Designing an antibody Fv against a putative L-lactate dehydrogenase operon regulatory protein

The target is a putative L-lactate dehydrogenase operon regulatory protein from Pseudomonadota: MRLADHVVEKLLALVQSRGLQAGQRLPAERQLAEELGVSRTSVREAIQKLASQGVLAARRGDGTYLQSTAPAEWLQDALAPLAA

The starting Fv, numbered sequentially along each chain: VH: QVQLVESGGGSVQPGRSLRLSCEASGFTFSLEFMHWVRQPPGKGLEWVSSITSSGSLTAYADSVKGRFTISRDNARNSLYLQMNSLRLEDTAFYYCAKDVFLPGLDKDDIGYWGQGTLVTVSS VL: QSVLTQPPSASGTPGQRVTISCSGSSSNIGGLPAYWYQQLPGTAPKLLIYRNNRRPSGVPDRFSGSRSGTSASLAISGLRSEDEADYYCAALDDSEDVLVVFGTGTKVTVL

Predicted starting complex, target first:
Amino acid sequence: MRLADHVVEKLLALVQSRGLQAGQRLPAERQLAEELGVSRTSVREAIQKLASQGVLAARRGDGTYLQSTAPAEWLQDALAPLAA
Amino acid sequence: QVQLVESGGGSVQPGRSLRLSCEASGFTFSLEFMHWVRQPPGKGLEWVSSITSSGSLTAYADSVKGRFTISRDNARNSLYLQMNSLRLEDTAFYYCAKDVFLPGLDKDDIGYWGQGTLVTVSS
Amino acid sequence: QSVLTQPPSASGTPGQRVTISCSGSSSNIGGLPAYWYQQLPGTAPKLLIYRNNRRPSGVPDRFSGSRSGTSASLAISGLRSEDEADYYCAALDDSEDVLVVFGTGTKVTVL
């Protein structure tokens, strides 16, 4: 189990704790890596995983954004495999 | 004010089971990763297990893998450790600890441990 | 399973500076931050230093931390009798699964 998977959970927690809505921007990868004390590679892997699931979208040269779907819906989708 | 209160310790014979509980307050439990750490009397700290905020990812020390199960109930702000097939070397104080290694991105509340609950395994 | 290596003991007289080393590997201290805990006799561990060199609120600035290569160091300046305790370093280890590793512990004695 990789460190990036733990970062995925922290990114989802950040969206929840800040009340981020679709279209809003996440902190930059460098800032996230600094705040978590992990490599930028681990943060990037986590963002790529969430982007492949349709939760985040990377805009080249502009940052990472929540997708236009409602946060409650994508959060449930991202956590769906968590049956006991 | 952050509080973590462990319970469920006691004396048991080898091969028996115990279930430890940790009740959390003073922070948003459902957003934090949690750990169990143990310390045999007079000895050093040994990490036992970790669980992510959703409970989706767990990790175990090799010495307990297959015997211990970490779980959480976010609705009750509770962390658990089910300890099966207990051995003499599992004798220790067991601490519940809030994660410090991947803290909440907007939070300053770090580094809290409970006071521990003693598990004694003896014949 | 990895462990962080610390000297078993260190000592000093009041007012002196004591340092404690913590030796790890590239999968923990070498690539991830170091943390330090103080454990006073009969009590639970308390976080002393996080992310190599930061202090939680309430920890005096005579405690300081650093990391270089695969080693971390805790320094206690102006040693006081109340600093007599066990000290543990800690870090994540990501060699395979993500694990937490603790140091072997250092007993600090104030002479």

All structures and outcomes here are computed predictions, not laboratory measurements.

1. Heavy-chain L31F/L102R replaces two leucines: L31 lies against target A13, Q16 and S17, and L102 against target L3, H6, K10 and L36. Judged against the starting design, our first baseline, the variant's predicted hold is far looser. It cannot be placed reliably. Burying arginine among target leucines may be costly, but neither change is tested alone.

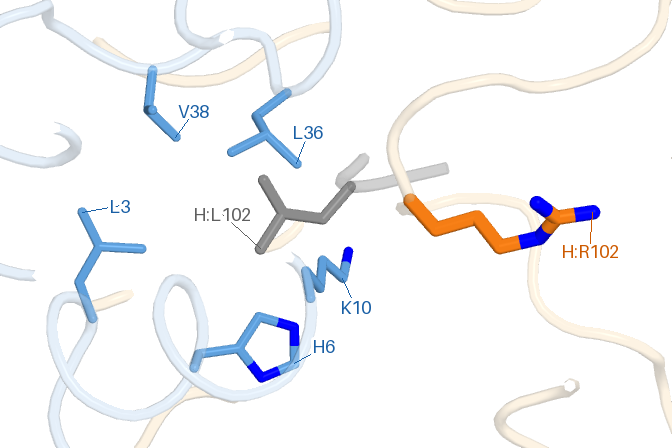
Heavy-chain L102R, with the old side chain gray, the new one orange, and target L3, H6, K10 and L36 blue. Here and below, any dashes link polar atoms that lie close in one sampled model; the description keeps to bonds found in a majority of the models.

2. Heavy-chain T52R/D106Y comes with light-chain D97T. The old residues respectively hydrogen-bond to target E9, form a salt bridge with target R18, and bond to the target M1 backbone. This binder is predicted to be a far weaker hit than the baseline. Its pose is uncertain, so disruption of these polar pairings is only a plausible cause.

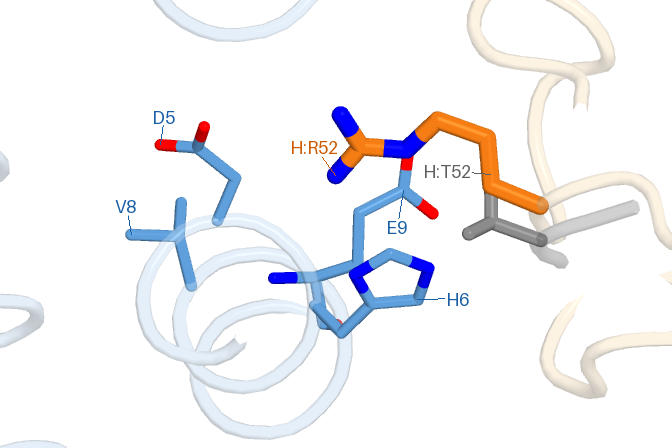
Heavy-chain T52R, laid onto the earlier design's pose, near target H6 and E9.

3. Heavy-chain S54R/P103G changes a serine hydrogen-bonded to target E9 and a proline grazing target K10 and L36. Compared with the baseline, the variant shows a predicted gain in affinity, and both changes carry forward. The arginine forms a salt bridge with target E9 and reaches target A78 and L79, while the glycine bonds backbone to backbone with target L36. Either charge pairing or a freer loop could be responsible.

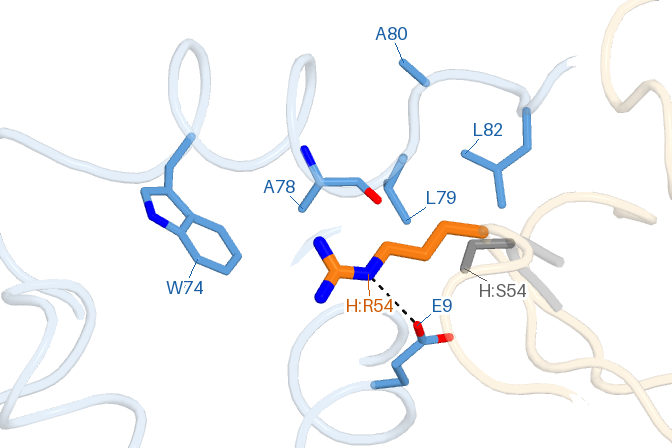
Heavy-chain S54R near target E9, A78 and L79.

4. Heavy-chain R54V removes that arginine from beside target E9, A78 and L79. I'd call it about neutral for predicted binding, and the baseline stays. Valine keeps the backbone hydrogen bond to target E9 and touches target L79, which suggests that the salt bridge is dispensable.

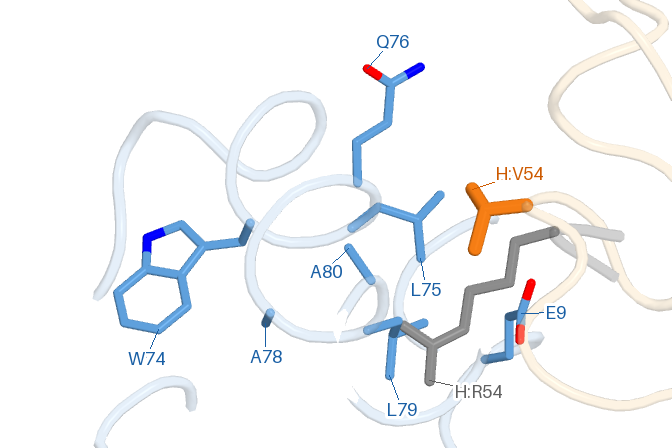
Heavy-chain R54V near target E9, A78 and L79.

5. Heavy-chain L31Q joins light-chain R54K/V98E. The leucine contacts target A13, Q16 and S17, the arginine pairs with target E34, and the valine rests against target R2, L3 and H6. The combination is expected to weaken binding. Glutamine only skims the target, the other two lose steady contact, and heavy-chain E32 loses its salt bridge to target K10. Poorer nonpolar packing and lost charge pairs may both contribute.

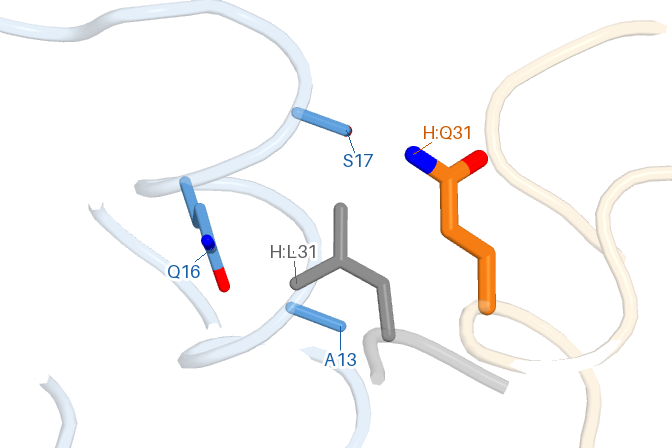
Heavy-chain L31Q near target A13, Q16 and S17.

6. Heavy-chain R54K/L105D alters the arginine at target E9 and a leucine against target L14 and L36. The modelled hold is neither firmer nor looser than the baseline's, so neither change is kept. Lysine retains the backbone bond to target E9, while aspartate merely brushes target E35. New contacts, from heavy-chain S53 to target E9 and heavy-chain L57 to target L82, may offset the lost packing.

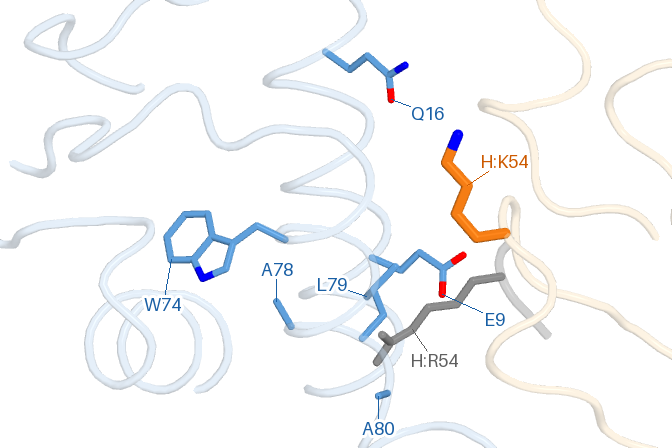
Heavy-chain R54K near target E9, A78 and L79.

7. In heavy-chain T52M/L102F/K107E, the old threonine bonds to target E9, the leucine contacts target L3, H6 and K10, and the lysine has no stable target partner. The binder is a far weaker predicted hit than the baseline. No dependable pose emerges. Phenylalanine may crowd the leucine's site and methionine lacks threonine's hydroxyl, but the charge reversal could also matter.

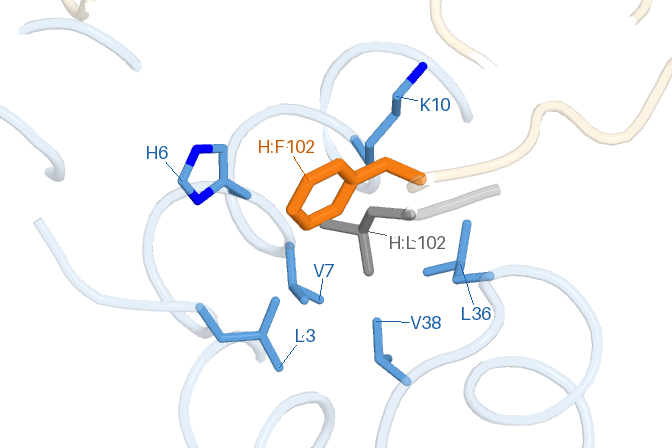
Heavy-chain L102F near target L3, H6, K10 and L36.

8. Heavy-chain R54I/T58W replaces the arginine paired with target E9 and a threonine without lasting target contact. Computed affinity shows essentially no change, and the baseline stands. Isoleucine keeps the backbone bond to target E9, heavy-chain S53 gains a bond to the same glutamate, and tryptophan finds no partner. Again, the backbone at heavy-chain 54 seems to matter more than the charge.

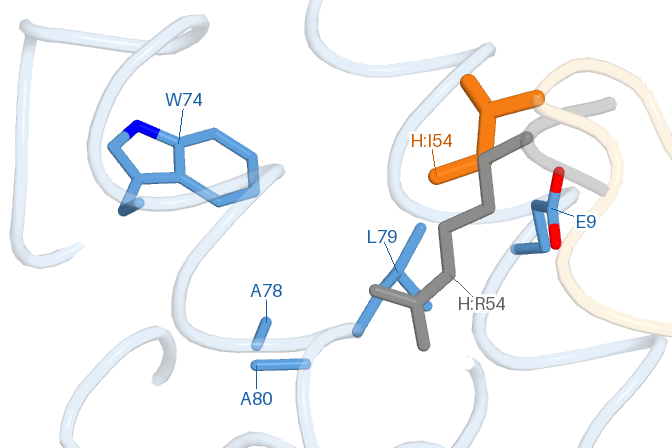
Heavy-chain R54I near target E9, A78 and L79.

9. Heavy-chain G103W puts a large ring where glycine bonds to the backbone of target L36. I'd call this neutral for predicted binding, so glycine stays. Tryptophan loses the bond and only lightly meets target E35 and L36. The position apparently has room for bulk, and that bond appears unnecessary.

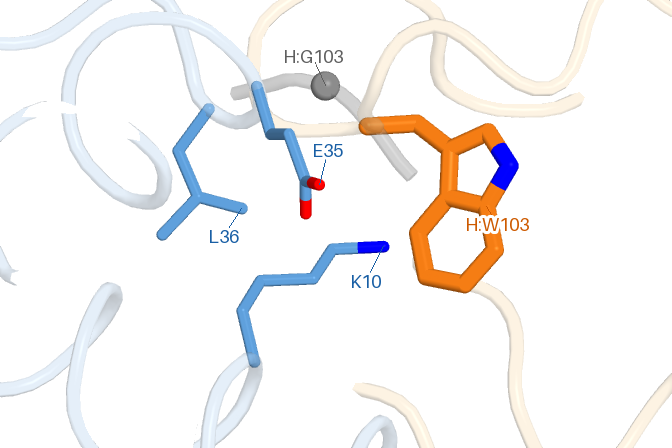
Heavy-chain G103W near target K10, E35 and L36.

10. Heavy-chain R54S/D99Y accompanies light-chain D97Y. The arginine pairs with target E9, heavy-chain D99 grazes target K10, and light-chain D97 contacts target R2. These changes are expected to weaken binding greatly. Serine still bonds to target E9, heavy-chain Y99 has no steady contact, and light-chain Y97 meets target M1. Since heavy-chain 54 tolerates several residues, removing aspartates near positive target side chains is the likelier cause.

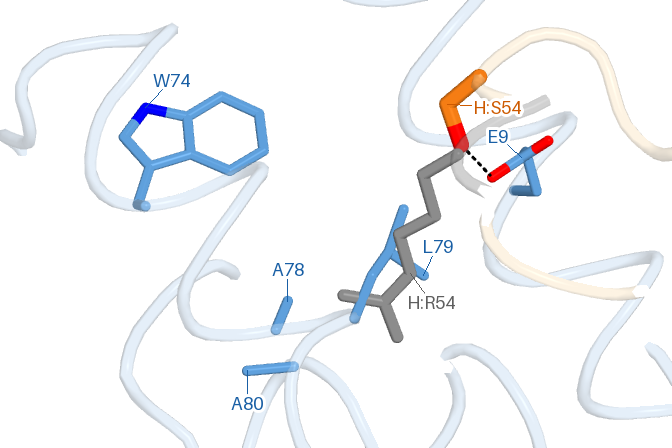
Heavy-chain R54S near target E9, A78 and L79.

11. Heavy-chain R54S/K107E comes with light-chain V98E. The arginine engages target E9, the lysine has no regular target contact, and the valine lies against target R2, L3 and H6. Against the baseline, the predicted hold is far looser. Serine bonds to target E9, but neither glutamate engages the target. As in variant 5, losing the valine's packing is a suspect, though heavy-chain K107E has also appeared in an earlier loss.

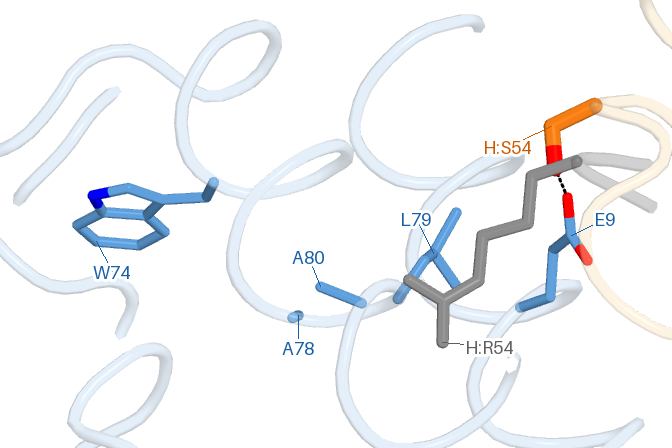
Heavy-chain R54S with target E9, W74 and L79.

12. Heavy-chain F33Y/T58S/D106F changes a ring against target H6, E9 and K10, a threonine without steady contact, and an aspartate now just brushing target S17. The variant is predicted to be a far weaker hit. Tyrosine adds hydrogen bonds to target H6 and the new phenylalanine meets target S17, but heavy-chain L57 leaves target D5 and H6, and light-chain R51 leaves target G37. These contacts do not readily explain so large a drop.

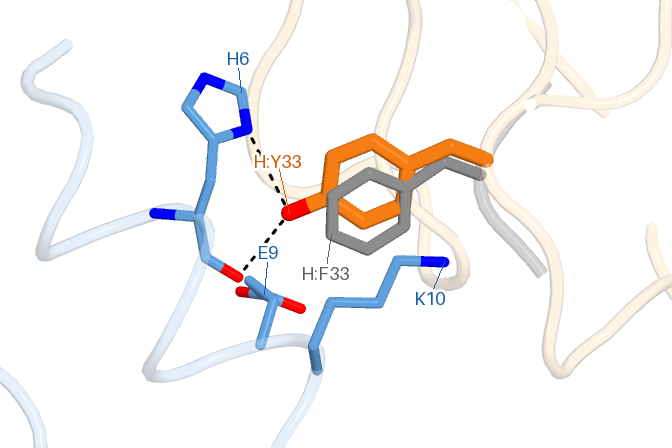
Heavy-chain F33Y near target H6, E9 and K10.

13. Heavy-chain S53N/S56D/G104M replaces two serines bonded to target E9 and a glycine skimming target K10 and E35. Compared with the baseline, this binder shows a loss of predicted affinity. Methionine settles against target L14, E35 and L36, but asparagine loses the serine's bond, and aspartate sits close to target E9. Repulsion between the acids may help outweigh the added packing.

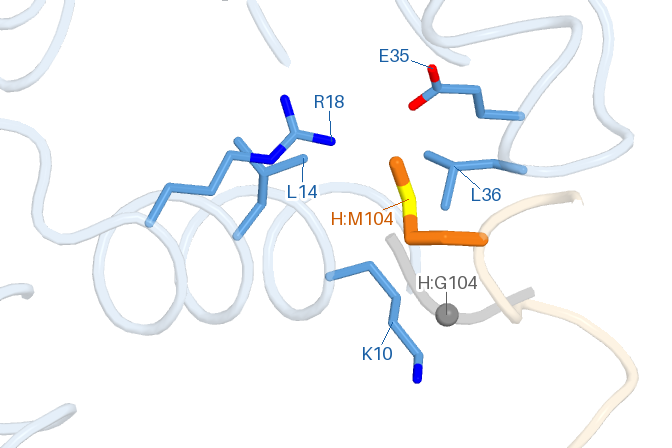
Heavy-chain G104M near target L14, E35 and L36.

14. Heavy-chain S56I exchanges a hydroxyl bonded to target E9 for a branched nonpolar side chain. I'd call it a winner for predicted binding, and it becomes the baseline. Isoleucine makes only marginal contact with target E9, so the contacts do not explain the gain. A nonpolar group may suit the neighbourhood of target A78 and L82.

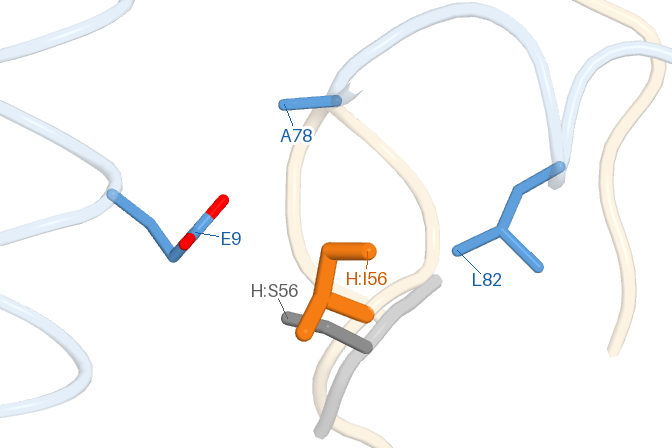
Heavy-chain S56I near target E9, A78 and L82.

15. Heavy-chain L31F/F33Y joins light-chain R51Y. The leucine touches target A13, Q16 and S17, the phenylalanine covers target H6, E9 and K10, and the arginine bonds to the backbone of target E34 and E35. The set is expected to weaken binding sharply, and its placement is unreliable. Both heavy-chain changes featured in earlier large losses, hinting at little spare room along this target helix, but neither is isolated.

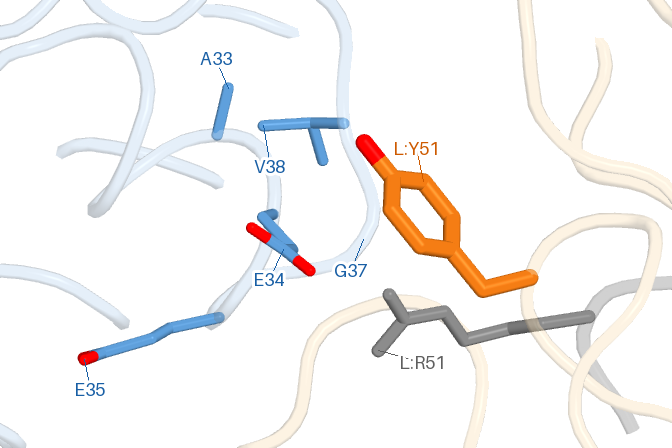
Light-chain R51Y near target E34, E35 and G37.

16. Heavy-chain R54S/L57G comes with light-chain R51K. Heavy-chain R54 contacts target E9 and A78, the leucine touches target D5 and H6, and light-chain R51 bonds to the target E34 and E35 backbone. The predicted hold is firmer, and all three changes enter the baseline. Heavy-chain T52, S53 and S54 gain hydrogen bonds to target E9, heavy-chain I56 reaches target A83, and lysine keeps the bond to target E35. Glycine makes little contact but may let its loop settle around target E9.

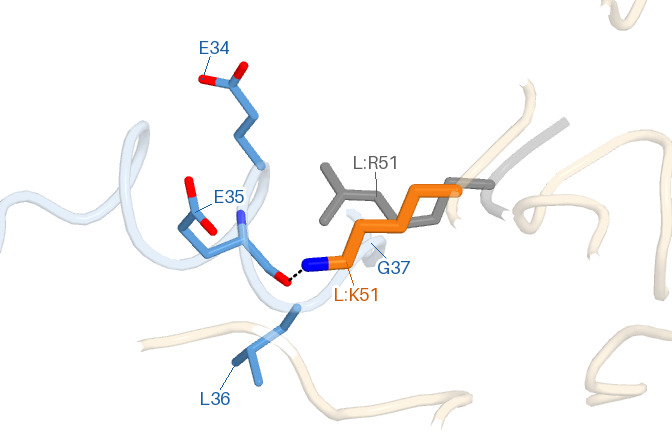
Light-chain R51K near target E34, E35 and G37.

17. Light-chain L32R replaces a leucine in only glancing contact with target L3 and G37. This binder is a far weaker predicted hit than the baseline. Arginine scarcely reaches target L3, and the salt bridge from heavy-chain E32 to target K10 disappears. A charge beside this nonpolar patch may unsettle the wider interface, so light contact does not guarantee a tolerant position.

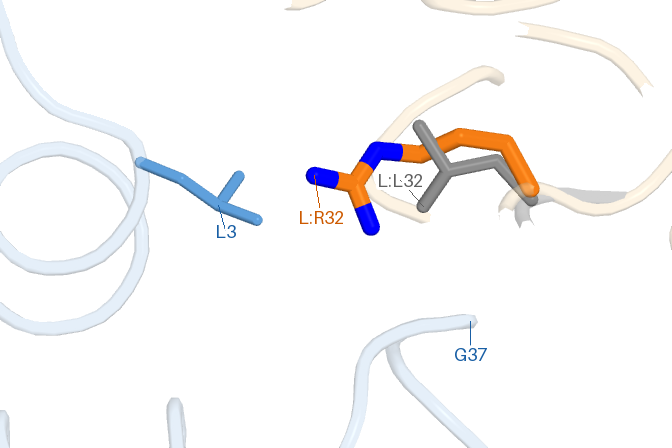
Light-chain L32R near target L3 and G37.

18. Heavy-chain S54M is paired with light-chain P33L. The serine bonds to target E9 and touches target L79, while the proline rests on target G37. Relative to the baseline, the variant shows a loss of computed affinity. Methionine keeps the backbone bond but lacks the hydroxyl, leucine still meets target G37, and heavy-chain L31 loses target Q16. Given the earlier tolerance at heavy-chain 54, losing proline's rigidity may be the cause, although the hydroxyl could matter more in this baseline.

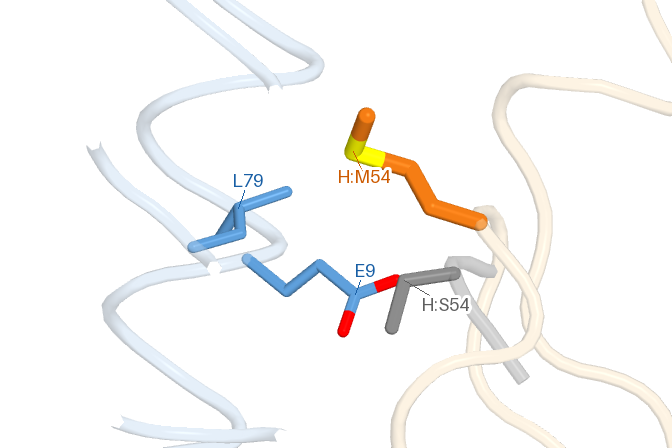
Heavy-chain S54M near target E9 and L79.

The best design is variant 16, which differs from the start by heavy-chain S56I/L57G/P103G and light-chain R51K. Its interface is modelled with confidence, and its predicted binding is far better than the start's: VH: QVQLVESGGGSVQPGRSLRLSCEASGFTFSLEFMHWVRQPPGKGLEWVSSITSSGIGTAYADSVKGRFTISRDNARNSLYLQMNSLRLEDTAFYYCAKDVFLGGLDKDDIGYWGQGTLVTVSS VL: QSVLTQPPSASGTPGQRVTISCSGSSSNIGGLPAYWYQQLPGTAPKLLIYKNNRRPSGVPDRFSGSRSGTSASLAISGLRSEDEADYYCAALDDSEDVLVVFGTGTKVTVL

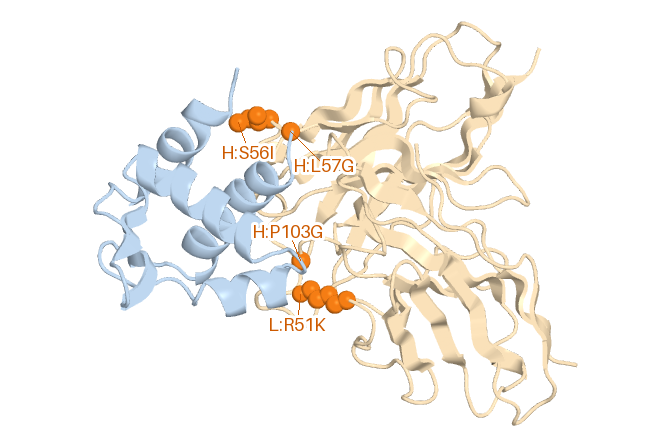
The final complex, with the target pale blue, the binder pale orange, and side chains that differ from the start as orange spheres.

The predictions favor a binder that surrounds target E9 with small hydrogen-bond donors at heavy-chain 52, 53 and 54, although position 54 accepts larger residues in some settings. Next to these they favor nonpolar heavy-chain I56, the only change to give a gain on its own, which ends up against target M1, L79, L82 and A83. Glycines at heavy-chain 57 and 103 and lysine at light-chain 51 belong to favorable combinations, with their separate contributions unknown.

Along the target's first helix, the favored design keeps nonpolar packing from heavy-chain L31, F33 and L102 and light-chain V98, with light-chain L32 and P33 near target G37. Complementary charges surround this packing: heavy-chain E32 with target K10, heavy-chain D106 with target R18, and light-chain R54 with target E34.

The clearest thing to avoid is arginine at light-chain 32. Combined changes also argue, less directly, against an acid beside target E9, charge at heavy-chain 102 or light-chain 98, bulkier residues at heavy-chain 31, 33, 52 or 102, and aromatic replacements for the aspartates at heavy-chain 99 and 106 and light-chain 97.